# Tuning an antibody against a bacterial polyketide cyclase

The target, a polyketide cyclase: MKNASEYLAHLKSLIILDPQVSHWTVVREEAQGDGGLFRYRLALQDGGLLEMVERFRVVAGEVQVGMYAFHWQDANGALVRRWDNAAHHPEISTYPHHVHEGAEDHVLPHEPVSAERILALVARGA

The starting antibody Fv: VH: QVQLVQSGAEVKKPGASVKVSCKAFGYDLTFFRIHWVRQAPGQGLEWVGWIDIQSGNTNYAQKFQGRVTMTRDTSISTAYMELSRLRSDDTAVYYCARLDDKTDALDIWGQGTMVTVSS VL: DIQMTQSPSSVSASVGDRVTIACRASESIGSELNWYQQRPGKAPQLLIYAAKYLQSGVPSRFSGSGSGTDFTLTINSLQPEDFATYYCQQSKSSPPTFGGGTKLEIK

Folding the sequences together gives this model.
């Protein structure tokens, strides 16, 4: 990746080509040189919703994701999973990275993730 | 521990300027937006503006446009707010607060800096 | 700008009481509403974001509800540390705007 705009273009191409996405909107998008942020809201074919938020920087051709939240809910609006790295759960072995599964207070360890990885995880239902 | 620590109280005369600092500990400030909110004695909260630490972009409340300047120094994890041409009705506690872009909420607040403007 | 109106402006209650605080937006803000607690002499602290989600470390006696223009904060079984001023704040559009506050006092 050369810069923030190139990363955003790459992500948008992944969303456009993803068969699980029926419709999506850019809620917020900023790019300036190597740094950027986005909030994309994806309507899923099963009636669910995936909201993806990242603040990132491109350093030496590599994307560093500094802050993220990926919120997935089903067709009824119930939480399926939310991956985030908010510094709220110091008890978790992967701190600050964690996942909320099924309920806000059900917090589990999780490896760091990015938008591309999350698209794959949600596609598998995992 | 994640926290924001502000500079100490200031006493100023009308027409002067004040610069308040807000230093971050325990996290990388560059991934966040810092808001400034003030509170006059016995009054509610009033938004002054924000600075995006990553880009340096700013957004100011209309009533402060032309009198406020927000800056940052990423090398020392510090944001600044400077307010010029002070009036007695600028007397307030000035807070810095971190915007969490994930929740759109001000999740960490500094302890506040009292600025008193009196002749 | 979106105007935020809180009611009541003050309320007196006893330890153990249930208290409900209302916040109304001048136009629909969806669920983009936050609640803050400010104890006397302290900085505000985030209680609830996105109308209903408790911030980490906030006791479960606090809850938020509402969408569109009408929102409530409920405190079940008041504790001594809950006597404070509460502010709502919309996050839908710039500038972010706060309600006028609700002061919760011991009876």
């Amino acid at each position: 990746m050369k810069n923030a705009s190139e990363y955003l273009a790459h992500l948008k191409s992944l969303i456009i080509l993803d068969p699980q996405v029926s419709h999506w909107t850019v809620v917020r998008e900023e790019a300036q040189g190597d740094g950027g942020l986005f909030r994309y809201r994806l309507a899923l074919q099963d009636g669910g919703l995936l909201e993806m938020v990242e603040r990132f920087r491109v350093v030496a051709g590599e994307v560093q994701v500094g802050m993220y939240a990926f919120h997935w809910q089903d067709a009824n609006g119930a939480l399926v999973r939310r991956w985030d790295n908010a510094a709220h759960h110091p008890e978790i072995s992967t701190y600050p990275h964690h996942v909320h599964e099924g309920a806000e207070d059900h917090v589990l360890p999780h490896e760091p993730v990015s938008a591309e990885r999350i698209l794959a995880l949600v596609a598998r239902g995992a | 521990q994640v926290q924001l620590v502000q500079s100490g109280a200031e006493v100023k005369k009308p027409g002067a300027s004040v610069k308040v600092s807000c230093k971050a500990f325990g996290y990388d400030l560059t991934f966040f937006r810092i808001h400034w909110v003030r509170q006059a004695p016995g009054q509610g909260l009033e938004w002054v503006g924000w600075i995006d630490i990553q880009s340096g972009n700013t957004n100011y409340a209309q009533k402060f446009q032309g009198r406020v300047t927000m800056t940052r120094d990423t090398s020392i994890s510090t944001a600044y707010m400077e307010l010029s041409r002070l009036r007695s009705d600028d007397t307030a506690v000035y807070y810095c607060a971190r915007l969490d872009d994930k929740t759109d909420a001000l999740d960490i607040w500094g302890q506040g800096t009292m600025v008193t403007v009196s002749s | 700008d979106i105007q935020m109106t809180q009611s009541p402006s003050s309320v007196s209650a006893s330890v153990g009481d249930r208290v409900t605080i209302a916040c109304r937006a001048s136009e629909s803000i969806g669920s983009e509403l936050n609640w803050y607690q400010q104890r006397p002499g302290k900085a505000p602290q985030l209680l609830i974001y996105a109308a209903k989600y408790l911030q980490s470390g906030v006791p479960s006696r606090f809850s938020g509800s509402g969408s569109g223009t009408d929102f409530t904060l409920t405190i079940n079984s008041l504790q001594p540390e809950d006597f404070a001023t509460y502010y709502c704040q919309q996050s839908k559009s710039s500038p972010p705007t706060f309600g006028g506050g609700t002061k919760l006092e011991i009876k």

The site lies mostly on β-strands, where arginines R28, R39, R55 and R57 accompany acidic E30 and nonpolar L37, V53, M67 and A69. Target residues have no prefix, while H: and L: mark the antibody's heavy and light chains, each numbered sequentially. All structures and outcomes here are computed rather than measured. Each mutant is compared with the reference, the best design so far.

## 1. H:F31->W

The H:F31->W mutant should bind the target more avidly than the starting design. In CDR-H1, phenylalanine rests against R55, F56 and G66. Tryptophan keeps these contacts and a backbone hydrogen bond to R55, and also reaches R57 and Q64. Its broader ring probably covers the strands better. This becomes the reference.

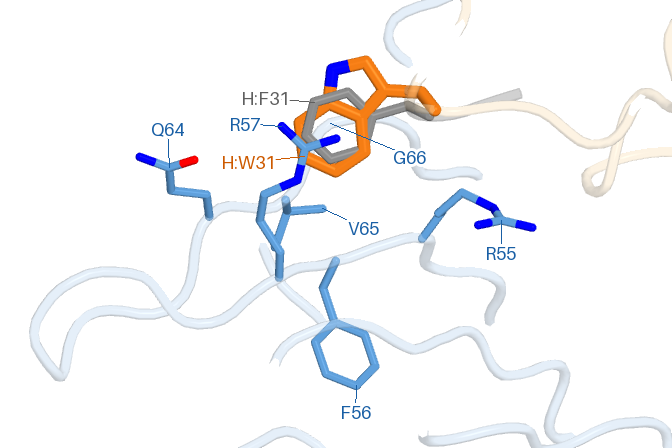
H:F31->W near R55, F56, R57 and Q64, with the old side chain gray, the new one orange and target residues blue. Each close-up shows one of several predicted models, with close polar atoms joined by dashes; the text follows the consensus of the predictions, so the two can differ.

## 2. H:D101->E

In the modelled complex, H:D101->E binds about as favorably as the reference. Either acid at this CDR-H3 position forms salt bridges with R28 and R55 and touches M67, so the extra length seems to add little. Aspartate stays.

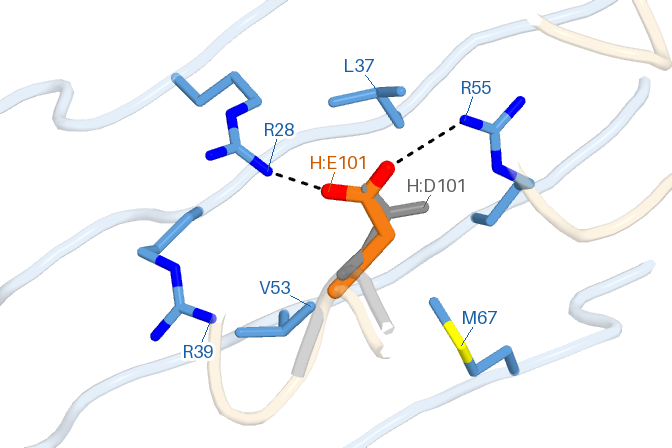
H:D101->E with R28, R39, R55 and M67.

## 3. H:F32->N and H:D104->Y

Combining H:F32->N with H:D104->Y is predicted to be strongly affinity-reducing. In the reference, H:F32 lies against M67 and H:D104 pairs with R28 and R39. The mutant cannot be placed reliably on the target, so its contacts are unknown. Losing either the ring or the charge could matter, and both changes are dropped.

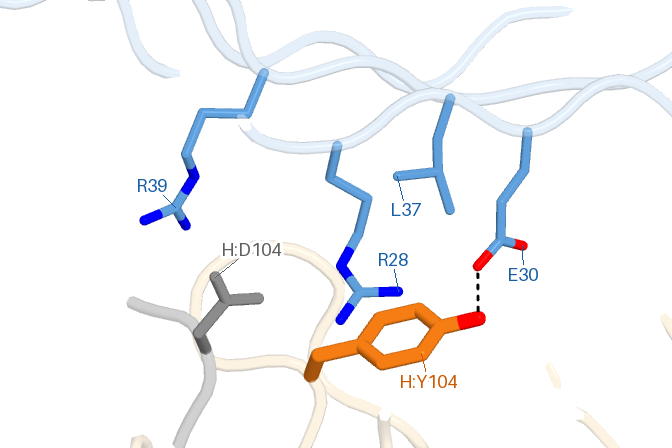
H:D104->Y with R28, E30, L37 and R39.

## 4. H:W31->Y

When you put H:W31->Y into the binder, predicted affinity falls. Tyrosine gains a hydrogen bond to R57 but gives up F56 and Q64, while H:T30 and H:Q54 lose their own hydrogen bonds to R57. The trade appears unfavorable, and tryptophan stays.

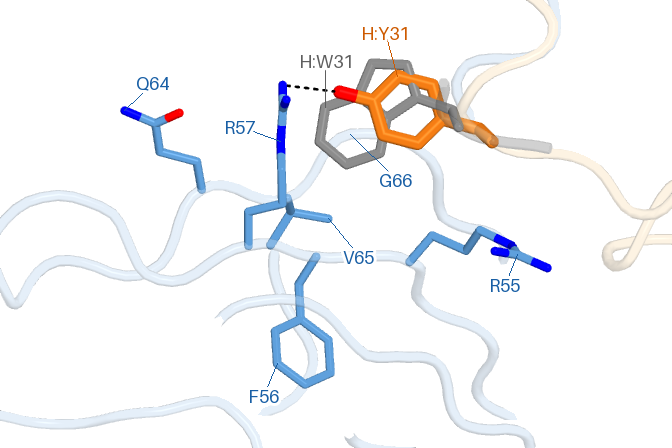
H:W31->Y beside F56, R57 and Q64.

## 5. H:W31->D

The H:W31->D mutant should bind less avidly than the reference. Aspartate keeps the backbone hydrogen bond to R55 but none of the ring's packing. Even between arginines, a negative charge apparently cannot replace that surface, so the reference stands.

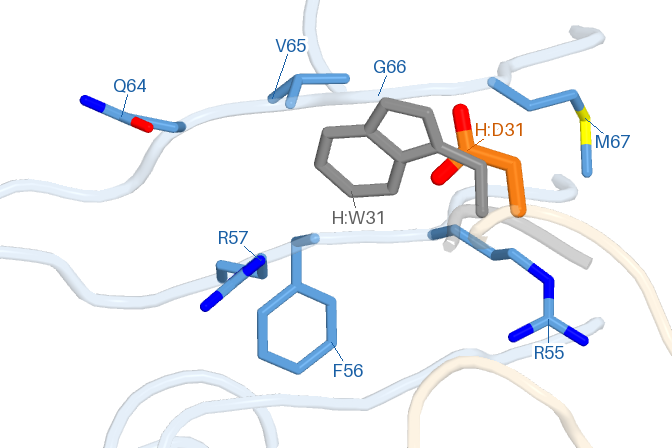
H:W31->D beside R55, F56 and R57.

## 6. L:E32->P and L:Y53->V

With L:E32->P and L:Y53->V, modelled binding is about as favorable as before. L:E32 in CDR-L1 only grazes V27, L:Y53 in CDR-L2 has no lasting contact, and neither replacement engages the target. The salt bridge from H:D104 to R39 disappears without evident cost. Neither change is kept.

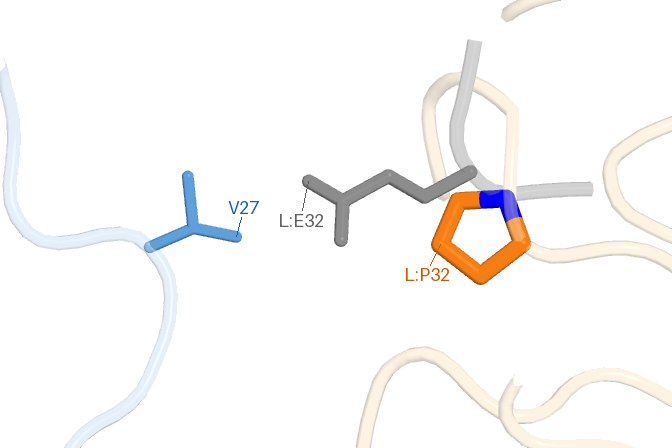
L:E32->P near V27.

## 7. L:S91->G

The prediction classes L:S91->G as affinity-neutral. Neither serine nor glycine at this CDR-L3 position touches the target consistently, which probably explains the indifference. Serine stays.

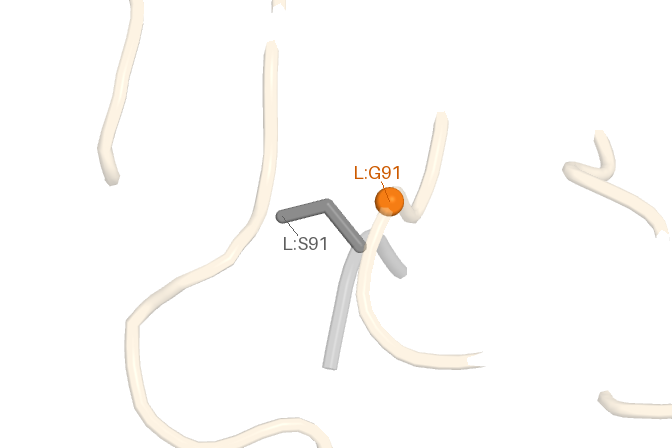
L:S91->G, with no target residue close enough to draw.

## 8. H:K102->M

Put H:K102->M into CDR-H3 and computed affinity rises. Lysine lies against M67 and A69. Methionine adds V53, E54 and Y68 while keeping the backbone hydrogen bond to R39. An uncharged chain plausibly suits this largely nonpolar patch better than a positive one near arginines. This is the new reference.

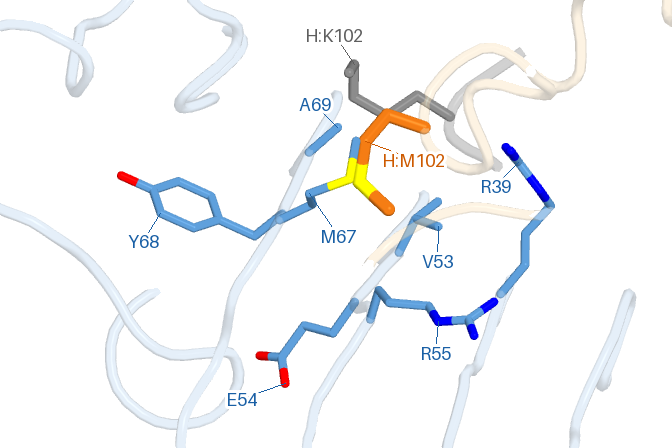
H:K102->M among V53, M67, Y68 and A69.

## 9. H:S55->N

The H:S55->N mutant should bind much as the reference does. Serine in CDR-H2 sits against Q32, whereas asparagine only brushes it, suggesting that this contact counts for little. Serine is retained.

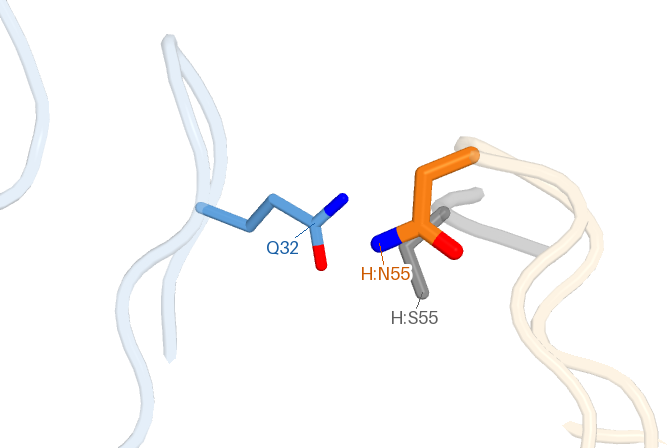
H:S55->N next to Q32.

## 10. H:N57->H and H:D101->E

In the modelled complex, H:N57->H with H:D101->E binds less favorably than the reference. Position H:57 skims Q32 either way. Glutamate preserves the salt bridges to R28 and R55 but shifts its packing from L37 to M67. These contacts do not clearly explain the loss. H:D101->E was neutral alone, but beside a different H:102, so neither change can be singled out. Both are discarded.

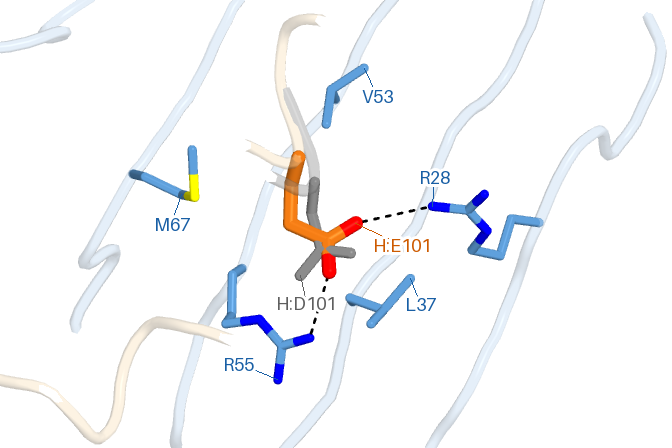
H:D101->E with R28, L37, R55 and M67.

## 11. H:R33->A

H:R33->A is predicted to be affinity-reducing. This CDR-H1 arginine forms a salt bridge with E30, though it sits near the like charges of R28 and R55. Alanine loses steady contact altogether, which seems to cost more than relieving the repulsion gains. Arginine stays.

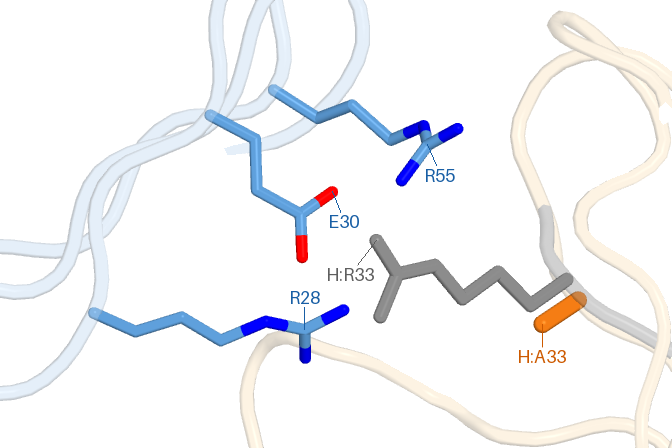
H:R33->A with R28, E30 and R55.

## 12. H:M102->Y and H:T103->Q

When you introduce H:M102->Y and H:T103->Q, predicted affinity rises sharply. Tyrosine keeps A69 and the backbone bond to R39, but exchanges methionine's other contacts for H71 and R82, hydrogen bonding to H71. A ring with a polar tip plausibly suits these partners. At H:103, threonine's faint contact with R39 vanishes. The contacts point toward tyrosine, but neither change is tested alone. Both enter the reference.

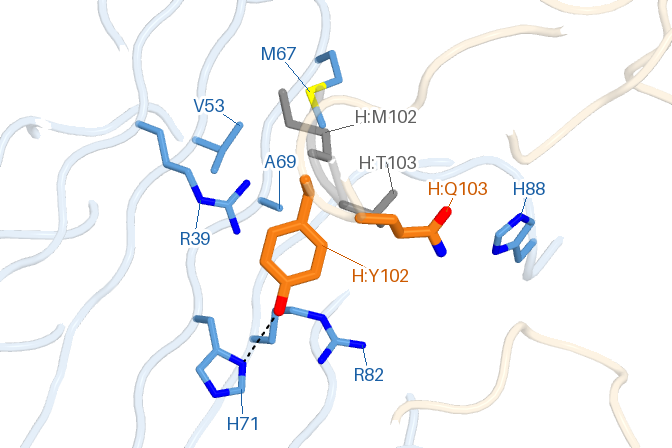
H:M102->Y and H:T103->Q with R39, A69, H71 and R82.

## 13. H:R33->Y and H:S55->N

The mutant carrying H:R33->Y and H:S55->N should bind about as avidly as the reference. Tyrosine replaces the E30 salt bridge with hydrogen bonds to E30 and R28, and leans on R28. Asparagine settles against Q32, while H:D101 loses its salt bridge to R55. Gains and losses may cancel, and neither change is adopted.

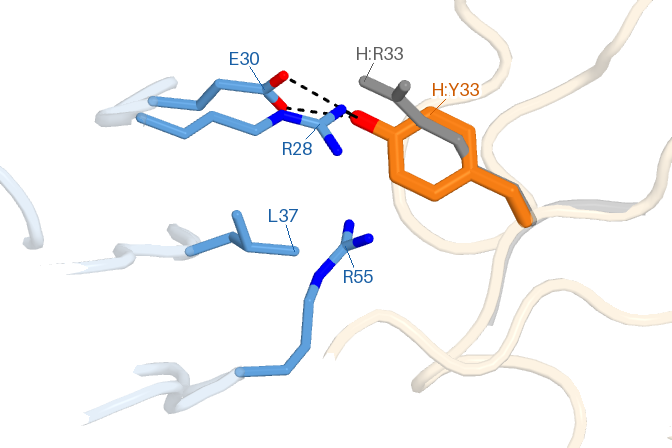
H:R33->Y with R28, E30 and R55.

## 14. H:Q54->D

Modelled with the target, H:Q54->D binds less favorably than the reference. In CDR-H2, a hydrogen bond to R57 becomes a salt bridge, so the contacts alone do not explain the decline. Perhaps stripping water from the charged group costs more than the pairing returns. Glutamine stays.

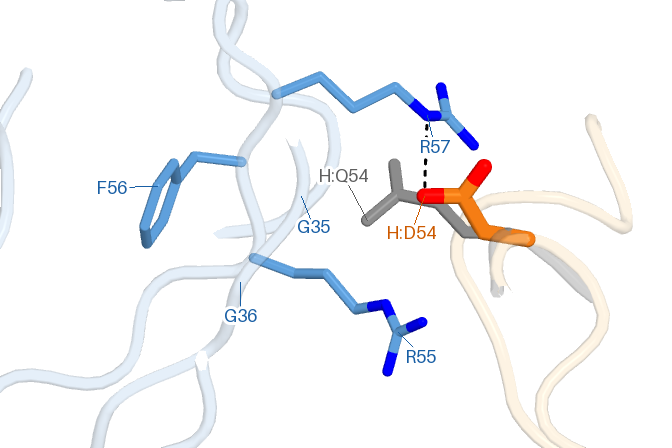
H:Q54->D near G35, F56 and R57.

## 15. H:W31->Q

The prediction classes H:W31->Q as affinity-reducing. Glutamine keeps R55 and G66 and hydrogen bonds to the M67 backbone, but loses F56, R57 and Q64. H:T30 and H:Q54 also lose their bonds to R57. Again, a new polar contact seems a poor substitute for broad packing, and tryptophan remains.

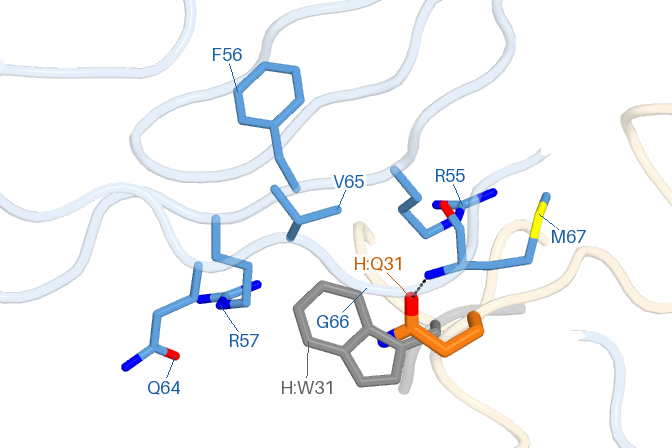
H:W31->Q beside R55, R57, G66 and M67.

## What the target wants

The best design comes from mutant 12: VH: QVQLVQSGAEVKKPGASVKVSCKAFGYDLTWFRIHWVRQAPGQGLEWVGWIDIQSGNTNYAQKFQGRVTMTRDTSISTAYMELSRLRSDDTAVYYCARLDDYQDALDIWGQGTMVTVSS VL: DIQMTQSPSSVSASVGDRVTIACRASESIGSELNWYQQRPGKAPQLLIYAAKYLQSGVPSRFSGSGSGTDFTLTINSLQPEDFATYYCQQSKSSPPTFGGGTKLEIK

It carries H:F31->W, H:K102->Y and H:T103->Q. Its interface is confidently modelled, and it is predicted to bind far better than the start.

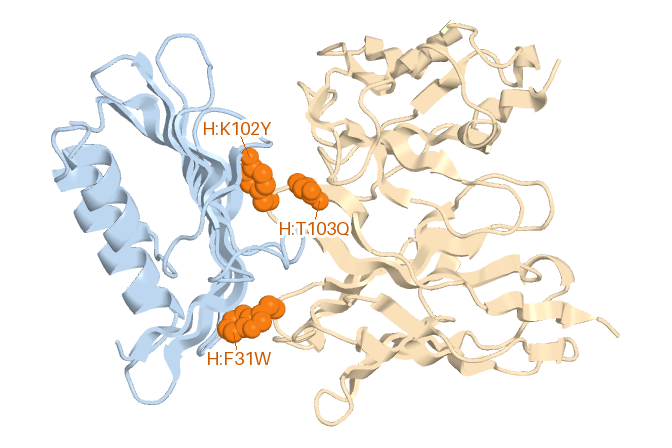
The final complex, with the target pale blue, the binder pale orange and side chains that differ from the start as orange spheres.

The predictions favor a heavy-chain interface with aromatic residues at H:31 and H:102. At H:31, tryptophan spreads across R55, F56, R57, Q64 and G66, outperforming phenylalanine, tyrosine, aspartate and glutamine. At H:102, methionine beats lysine, and tyrosine reaching H71 and R82 does better still when paired with H:Q103.

Around them, the favored design keeps an acid at H:101 facing R28 and R55, a partner for E30 at H:33, and glutamine at H:54 beside R57. The light-chain changes tried make little difference.

The predictions argue against shrinking H:W31, cutting H:R33 to alanine, or combining H:F32->N with H:D104->Y. They also caution against adding acids simply because the site is rich in arginine: aspartate lowers predicted affinity at both H:31 and H:54.